Student: The target is a hydrogenase maturation protease from Rhodococcus, or possibly one domain of it, and the binder is a 64-residue minibinder.

Target sequence: MTAVVIALGDEFRGDDGVGPAMARVLDGCGLPARIVVSRGDPVELIDWWNGVHVAVILDAVTHVHPWPGSVRVIDPADLQTTAAGTHGFDLGAAIALGRALDRMPDRLVIVGIEITAPGRGPGLSAAVAAAAPEVSRTVVAAIAGEAPHSDR

Starting binder: SSELIQLLVELYRYISKGGDEDDKKIEKKWEKKIKKIGDDDDDIDFSLFFAKSIISYLRRKNNQ

Folding the sequences together gives this model.
Amino acid sequence: MTAVVIALGDEFRGDDGVGPAMARVLDGCGLPARIVVSRGDPVELIDWWNGVHVAVILDAVTHVHPWPGSVRVIDPADLQTTAAGTHGFDLGAAIALGRALDRMPDRLVIVGIEITAPGRGPGLSAAVAAAAPEVSRTVVAAIAGEAPHSDR
Amino acid sequence: SSELIQLLVELYRYISKGGDEDDKKIEKKWEKKIKKIGDDDDDIDFSLFFAKSIISYLRRKNNQ
Repeated sequence: MTAVVIALGDEFRGDDGVGPAMARVLDGCGLPARIVVSRGDPVELIDWWNGVHVAVILDAVTHVHPWPGSVRVIDPADLQTTAAGTHGFDLGAAIALGRALDRMPDRLVIVGIEITAPGRGPGLSAAVAAAAPEVSRTVVAAIAGEAPHSDR
Repeated sequence: SSELIQLLVELYRYISKGGDEDDKKIEKKWEKKIKKIGDDDDDIDFSLFFAKSIISYLRRKNNQ
């Protein structure tokens, strides 16, 4: 069994806590995967995902008009080094470097947890709780080798 | 850019082989290469951060 869920964020920064909070919720779900938190250091990401069967990246993505609990599977080809999210500058580059080094998982799935700008919608705990069912389903599907329902 | 990624690949492989230069000398060497190739301040800053991450992370791993 070689599956890892990597939640991007910094637990000690309130504006960057969605990923770590989601990781704590998922850890309680008994998923067949190791669940880790990363601040987005590109070499650390490559080290976690190299050689695993399925790597799932969780990152918070700011949208102008998100719905509570909304998640989106992101095509790596659509990533920019300046992509939205709490670690928007590193993920695309980590993927490019990992590919160039031939240090990649068999499958890499990127799940964006859509959040609102501050002052709109529910707080962090409510946003995580709203998204957890869909994130869990997406992770399980990814581990099972199924195409996510709306990944294109 | 792909040129900057290839510089980072070279650094990764150099450190992984246990290069014997000290870290600050390596940082200066790659900094010069990155600045020579990069044409965008954001790409340069990003590549410098990446280079420091490679050196720091792999040196810690090798010392364990």

Where do they meet?

Tutor: Binder helices 1 and 3 cover a hydrophobic patch, including the target's Pro42, Val43, Phe89, Ala93, Leu97, Ala100 and Leu101, bordered by its charged Asp41, Asp47, Asp90 and Arg103. All structures and binding outcomes here are computed, not measured.

Student: Does the binder mutation R13S leave predicted binding unchanged?

Tutor: Yes, about unchanged. Arg13 only grazes the target's Ala100 and Leu101, so losing that touch seems to cost little. The start remains the running best.

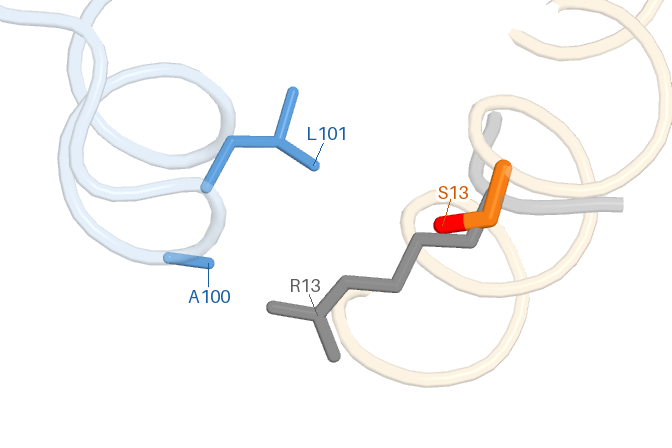
R13S near target Ala100 and Leu101, with the old side chain gray, the new one orange and target residues blue. In every panel, a dashed line is a polar contact in that particular model; some don't hold up in repeat predictions, and the text doesn't count them.

Student: Would Q6V with F50Y disrupt binding?

Tutor: Yes, predicted binding falls, and the model cannot place the binder reliably. Gln6 only skims target Ala100, but Phe50 lies against target Pro42, Ala93 and Leu97. A hydroxyl may suit that greasy spot poorly, though either mutation could be responsible.

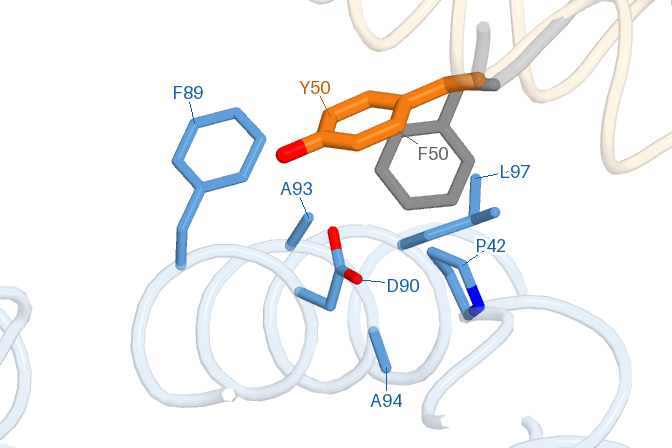
F50Y among target Pro42, Ala93 and Leu97.

Student: Tell me whether Y12K binds better or worse than the running best.

Tutor: Worse, in the prediction, with no dependable pose. Tyr12 rests against the target's Leu101 and Arg103 and hydrogen-bonds to the arginine. Lysine removes the ring and probably brings positive charges together.

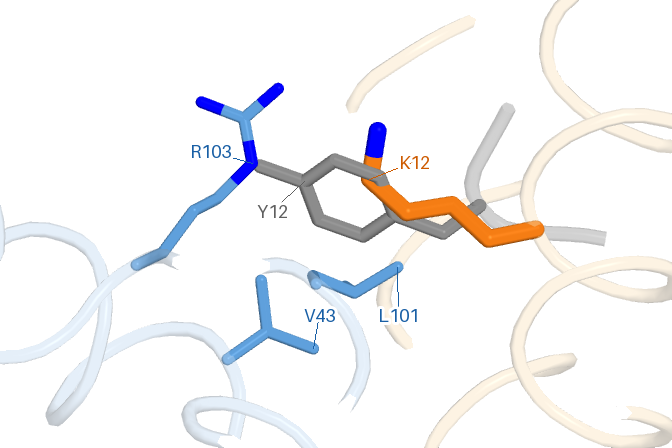
Y12K beside target Val43, Leu101 and Arg103.

Student: Do Y12I, F46D and F50V together leave binding unchanged?

Tutor: No, predicted binding goes down and the placement is uncertain. Three interface rings vanish at once, including Phe46, which covers target Phe89, Asp90 and Ala93. An aspartate there might repel Asp90, but the blame cannot be divided.

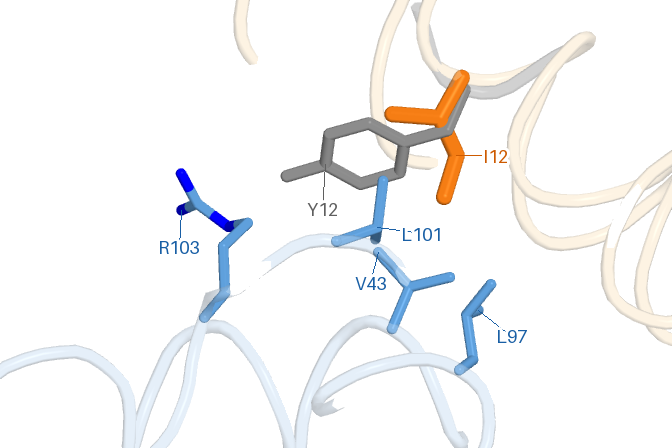
Y12I, laid onto the earlier design's pose, near target Val43, Leu101 and Arg103.

Student: Would F50L with S53K disrupt binding?

Tutor: No, it enhances predicted binding and becomes the running best. Leu50 keeps phenylalanine's contacts with target Pro42, Ala93 and Leu97, and binder Ile54 now reaches Leu97 too. Lys53 trades serine's hydrogen bond to target Asp41 for a light touch there. Snugger packing or complementary charge could explain the gain.

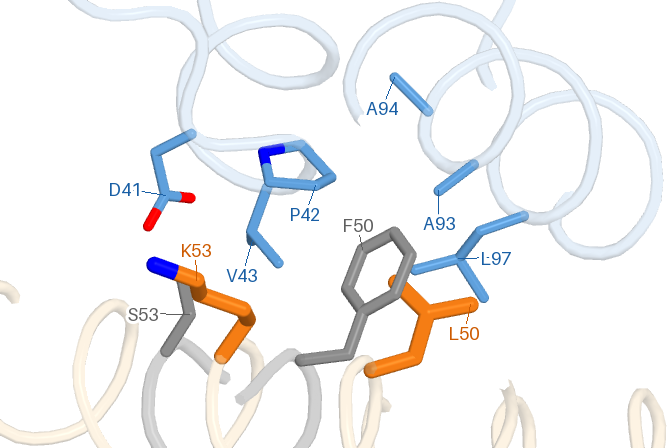
F50L and S53K with target Asp41, Pro42, Ala93 and Leu97.

Student: Is the variant with L8F, F49I and L58Q better or worse than that?

Tutor: Worse, by prediction. Position 8 still just brushes target Leu97, but Ile49 loses phenylalanine's hold on target Pro42 and Phe89, and Gln58 loses leucine's on Val43. New contacts elsewhere, including a salt bridge from Lys53 to target Asp90, apparently fail to compensate.

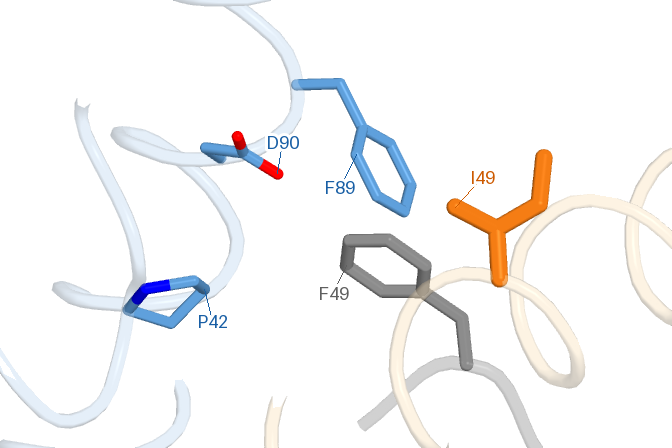
F49I near target Pro42, Phe89 and Asp90.

Student: Do R13V, L50W and Y57M leave binding unchanged?

Tutor: No, predicted binding drops sharply, leaving no trustworthy pose. Tyr57 lies along target Val43, Glu44 and Asp47, hydrogen-bonding to the last through a hydroxyl that methionine lacks. Tryptophan may also crowd Leu50's place, but no mutation is isolated.

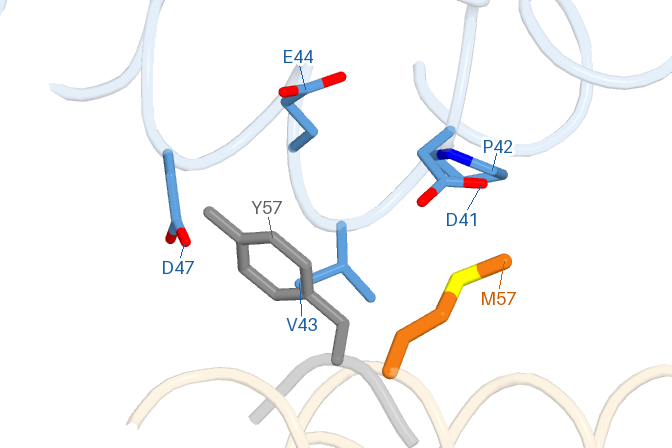
Y57M beside target Val43, Glu44 and Asp47.

Student: Would I5Y, V9A and D45M disrupt binding?

Tutor: No, modelled binding improves, making this the running best. Ile5 hardly reaches target Ala100, whereas Tyr5 spreads over Ala93, Ala96 and Leu97. Ala9 keeps valine's contacts with target Ala100 and Leu101, position 45 stays off the interface, and Phe49 loses its packing. A broad ring covering small alanines is a plausible, unproven cause of the gain.

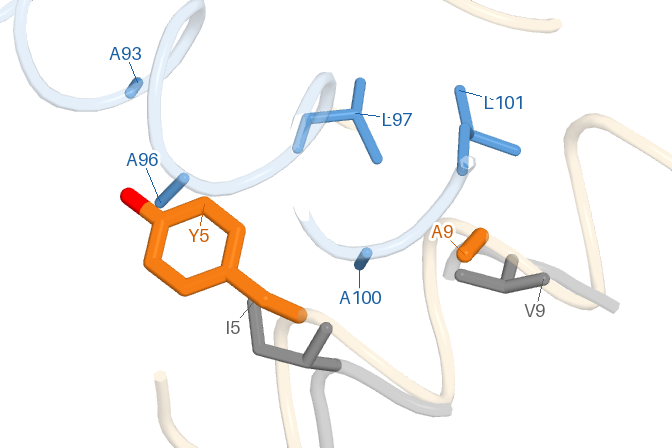
V9A and I5Y along target Ala93, Ala96, Leu97, Ala100 and Leu101.

Student: Tell me whether Y12W, R13Y and K53W make it better or worse.

Tutor: Far worse, the model says, and it finds no convincing arrangement. Tyr12 by now fits against target Val43, Leu101 and Arg103, and Lys53 forms a salt bridge with target Asp41. Bulkier rings may crowd the interface, and tryptophan cannot replace that charge pair.

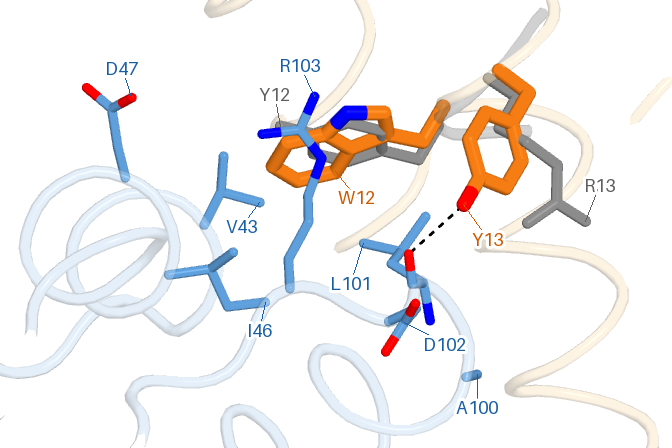
Y12W and R13Y near target Val43, Leu101 and Arg103.

Student: Does A9Q leave binding unchanged?

Tutor: No, predicted binding falls steeply. Gln9 keeps touching target Leu101 and gains a hydrogen bond to the backbone of Ala100, but binder Tyr5 shifts off target Ala93, Ala96 and Leu97 onto Ala100. The longer side chain seems to cost more in packing than its bond repays.

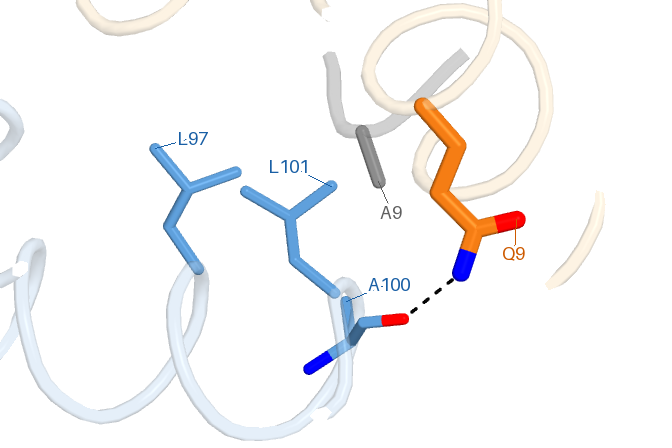
A9Q against target Leu97, Ala100 and Leu101.

Student: Would K53H with I54L disrupt binding?

Tutor: Yes, severely, in the prediction. His53 replaces the salt bridge to target Asp41 with a hydrogen bond and packing, while Leu54 keeps target Leu97 but loses Val43. Binder Leu50 also leaves target Pro42, and Tyr57 leaves Asp47, suggesting that helix 3 sits less well.

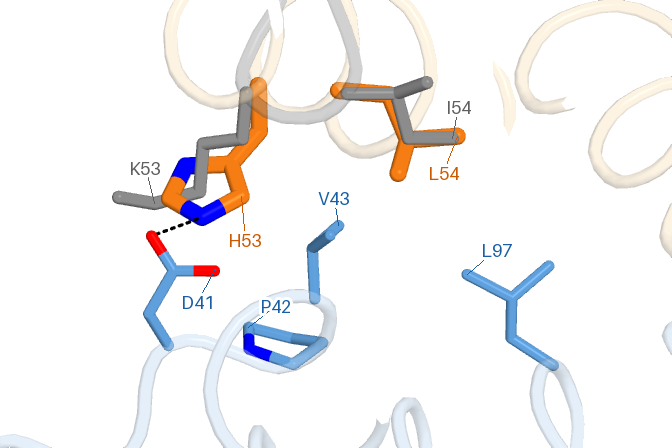
K53H and I54L with target Asp41, Pro42, Val43 and Leu97.

Student: Is L8V better or worse than the running best?

Tutor: Predicted to be much worse, with an unresolved pose. Leu8 only grazes target Leu97, so the contacts don't explain it. Valine branches close to the backbone and might unsettle helix 1.

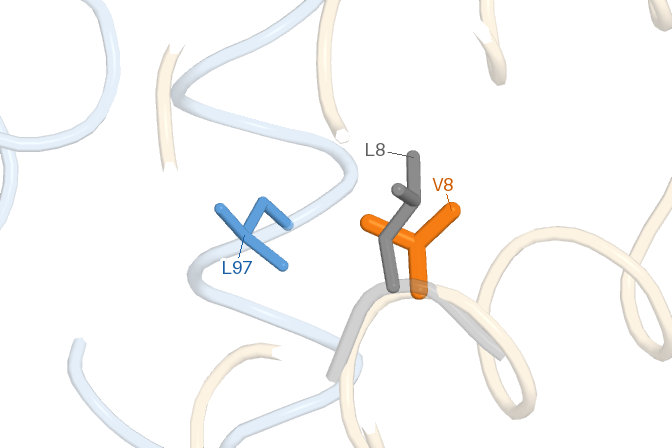
L8V near target Leu97.

Student: Do Y5H and A9P leave binding unchanged?

Tutor: No, predicted binding plunges and no reliable complex emerges. Histidine offers a smaller, more polar cover for target Ala93, Ala96 and Leu97, and proline probably distorts the helix facing Ala100 and Leu101. Either could be enough.

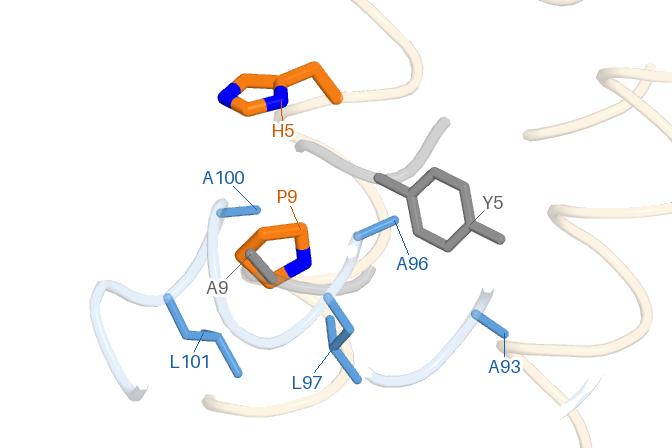
Y5H and A9P along target Ala93, Ala96, Leu97, Ala100 and Leu101.

Student: Would S16E disrupt binding?

Tutor: No, it strengthens predicted binding and is carried forward as the running best. Ser16 has no lasting contact, whereas the longer, negative Glu16 forms a salt bridge with target Arg103. That seems to outweigh Tyr12's lost packing against the same arginine.

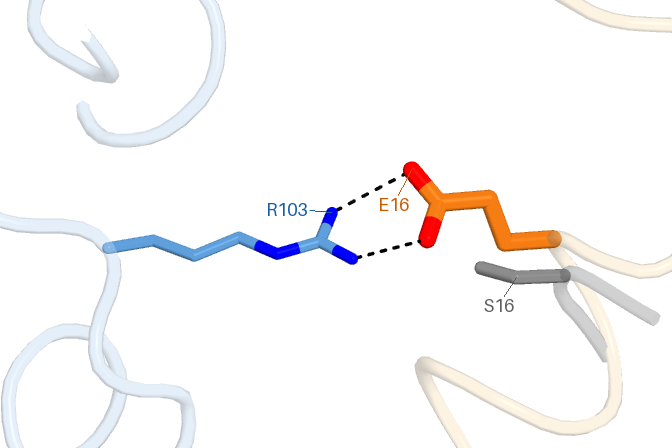
S16E with target Arg103.

Student: Tell me whether F49W binds better or worse.

Tutor: Neither; predicted binding looks about equal, so it is not kept. Trp49 reaches target Pro42, which Phe49 no longer does, but binder Phe46 loses target Phe89. The changes may cancel.

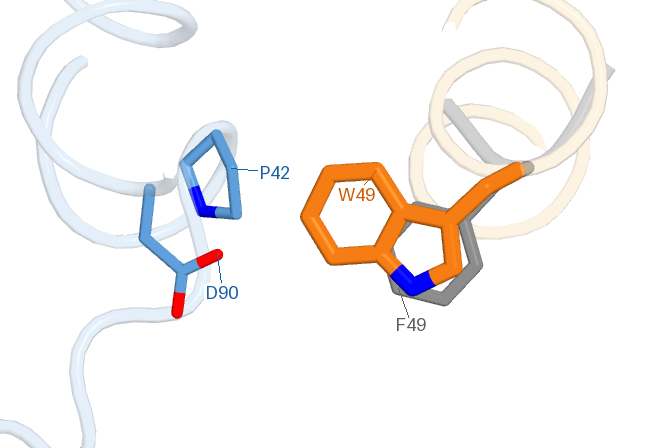
F49W near target Pro42 and Asp90.

Student: Does L50D leave binding unchanged?

Tutor: No, computed binding goes far down. Leucine's contact with target Pro42 gives way to a negative charge near target Asp90, and Lys53 switches from Asp41 to Asp90. Repulsion and lost hydrophobic packing are the likely costs.

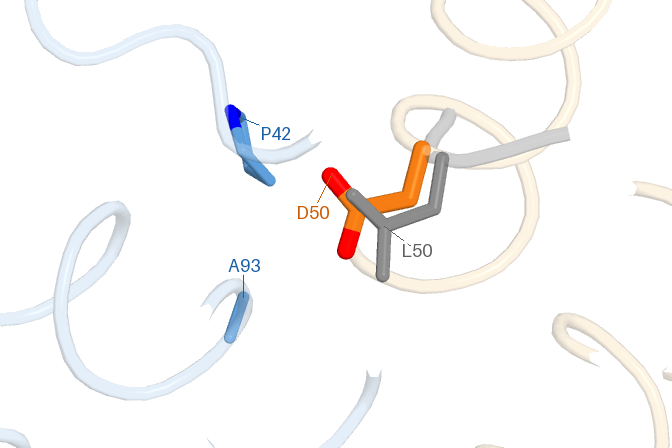
L50D near target Pro42 and Ala93.

Student: Would F46M disrupt binding?

Tutor: No, predicted binding looks undisturbed, and the running best stands. Met46 gives up target Ala93 but still meets Phe89, so a flexible hydrophobic chain appears sufficient.

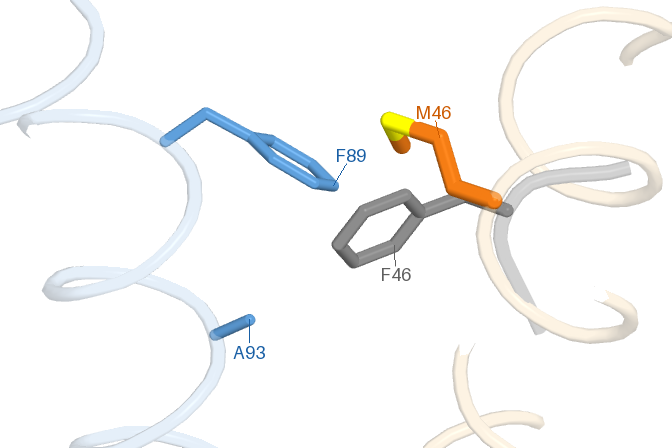
F46M with target Phe89 and Ala93.

Student: Is F46M combined with I37L and D43E better or worse?

Tutor: Neither, by prediction, so these are not kept. Met46 behaves as before, and the conservative mutations at binder positions 37 and 43 make no stable contact with the target.

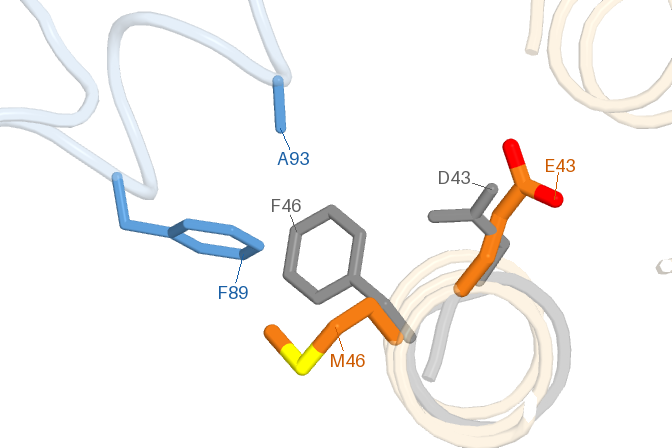
F46M and D43E, with target Phe89 and Ala93.

Student: Do L8A, F46M and F49W leave binding unchanged?

Tutor: No, predicted binding goes up, giving a new running best. Trp49 now spans target Pro42, Phe89, Asp90 and Ala93, while Met46 holds Phe89. Tyr12 regains its hydrogen bond to target Arg103, though Lys53 loses its salt bridge. F46M and F49W are each neutral alone, so methionine may make room for tryptophan, or L8A may contribute. Ala8 still brushes target Leu97, and its presence here suggests valine's trouble is not simply small size.

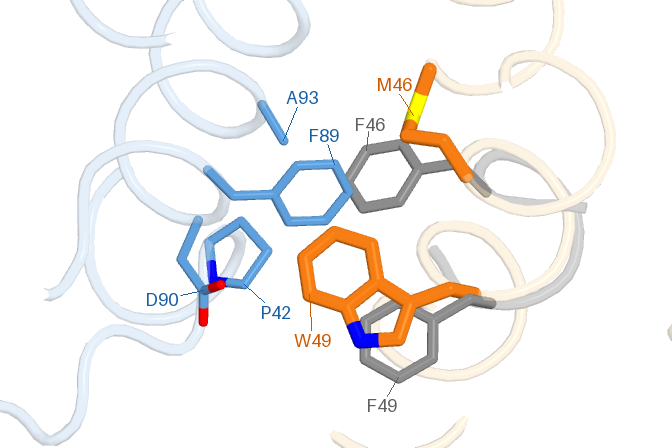
F49W and F46M with target Pro42, Phe89, Asp90 and Ala93.

Student: Which design is best overall?

Tutor: That last variant, which has a confidently modelled interface and far better predicted binding than the start. It carries I5Y, L8A, V9A, S16E, D45M, F46M, F49W, F50L and S53K.

Final binder: SSELYQLAAELYRYIEKGGDEDDKKIEKKWEKKIKKIGDDDDDIMMSLWLAKKIISYLRRKNNQ

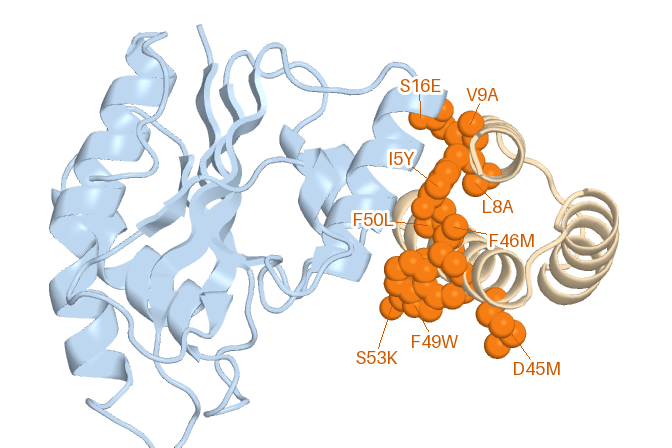
The final complex, target pale blue and binder pale orange, with side chains that differ from the start as orange spheres.

Student: So what does this target want from a binder?

Tutor: The predictions favor a fitted hydrophobic center with polar partners around it. On binder helix 1, that means tyrosine at 5 over target Ala93 and Ala96, a small residue at 9 against Ala100 and Leu101, and tyrosine at 12 and glutamate at 16 for Arg103. On helix 3, they favor methionine at 46 with tryptophan at 49 around target Phe89, leucine at 50 and lysine at 53 by Pro42, and Ile54 and Leu58 against Val43. Binder Tyr57 and Lys61 pair with target Asp47.

They disfavor valine at 8, glutamine at 9, lysine at 12 and aspartate at 50. Less certainly, since these come in combinations, they argue against proline in helix 1, large rings at 50 or 53, and giving up Tyr57.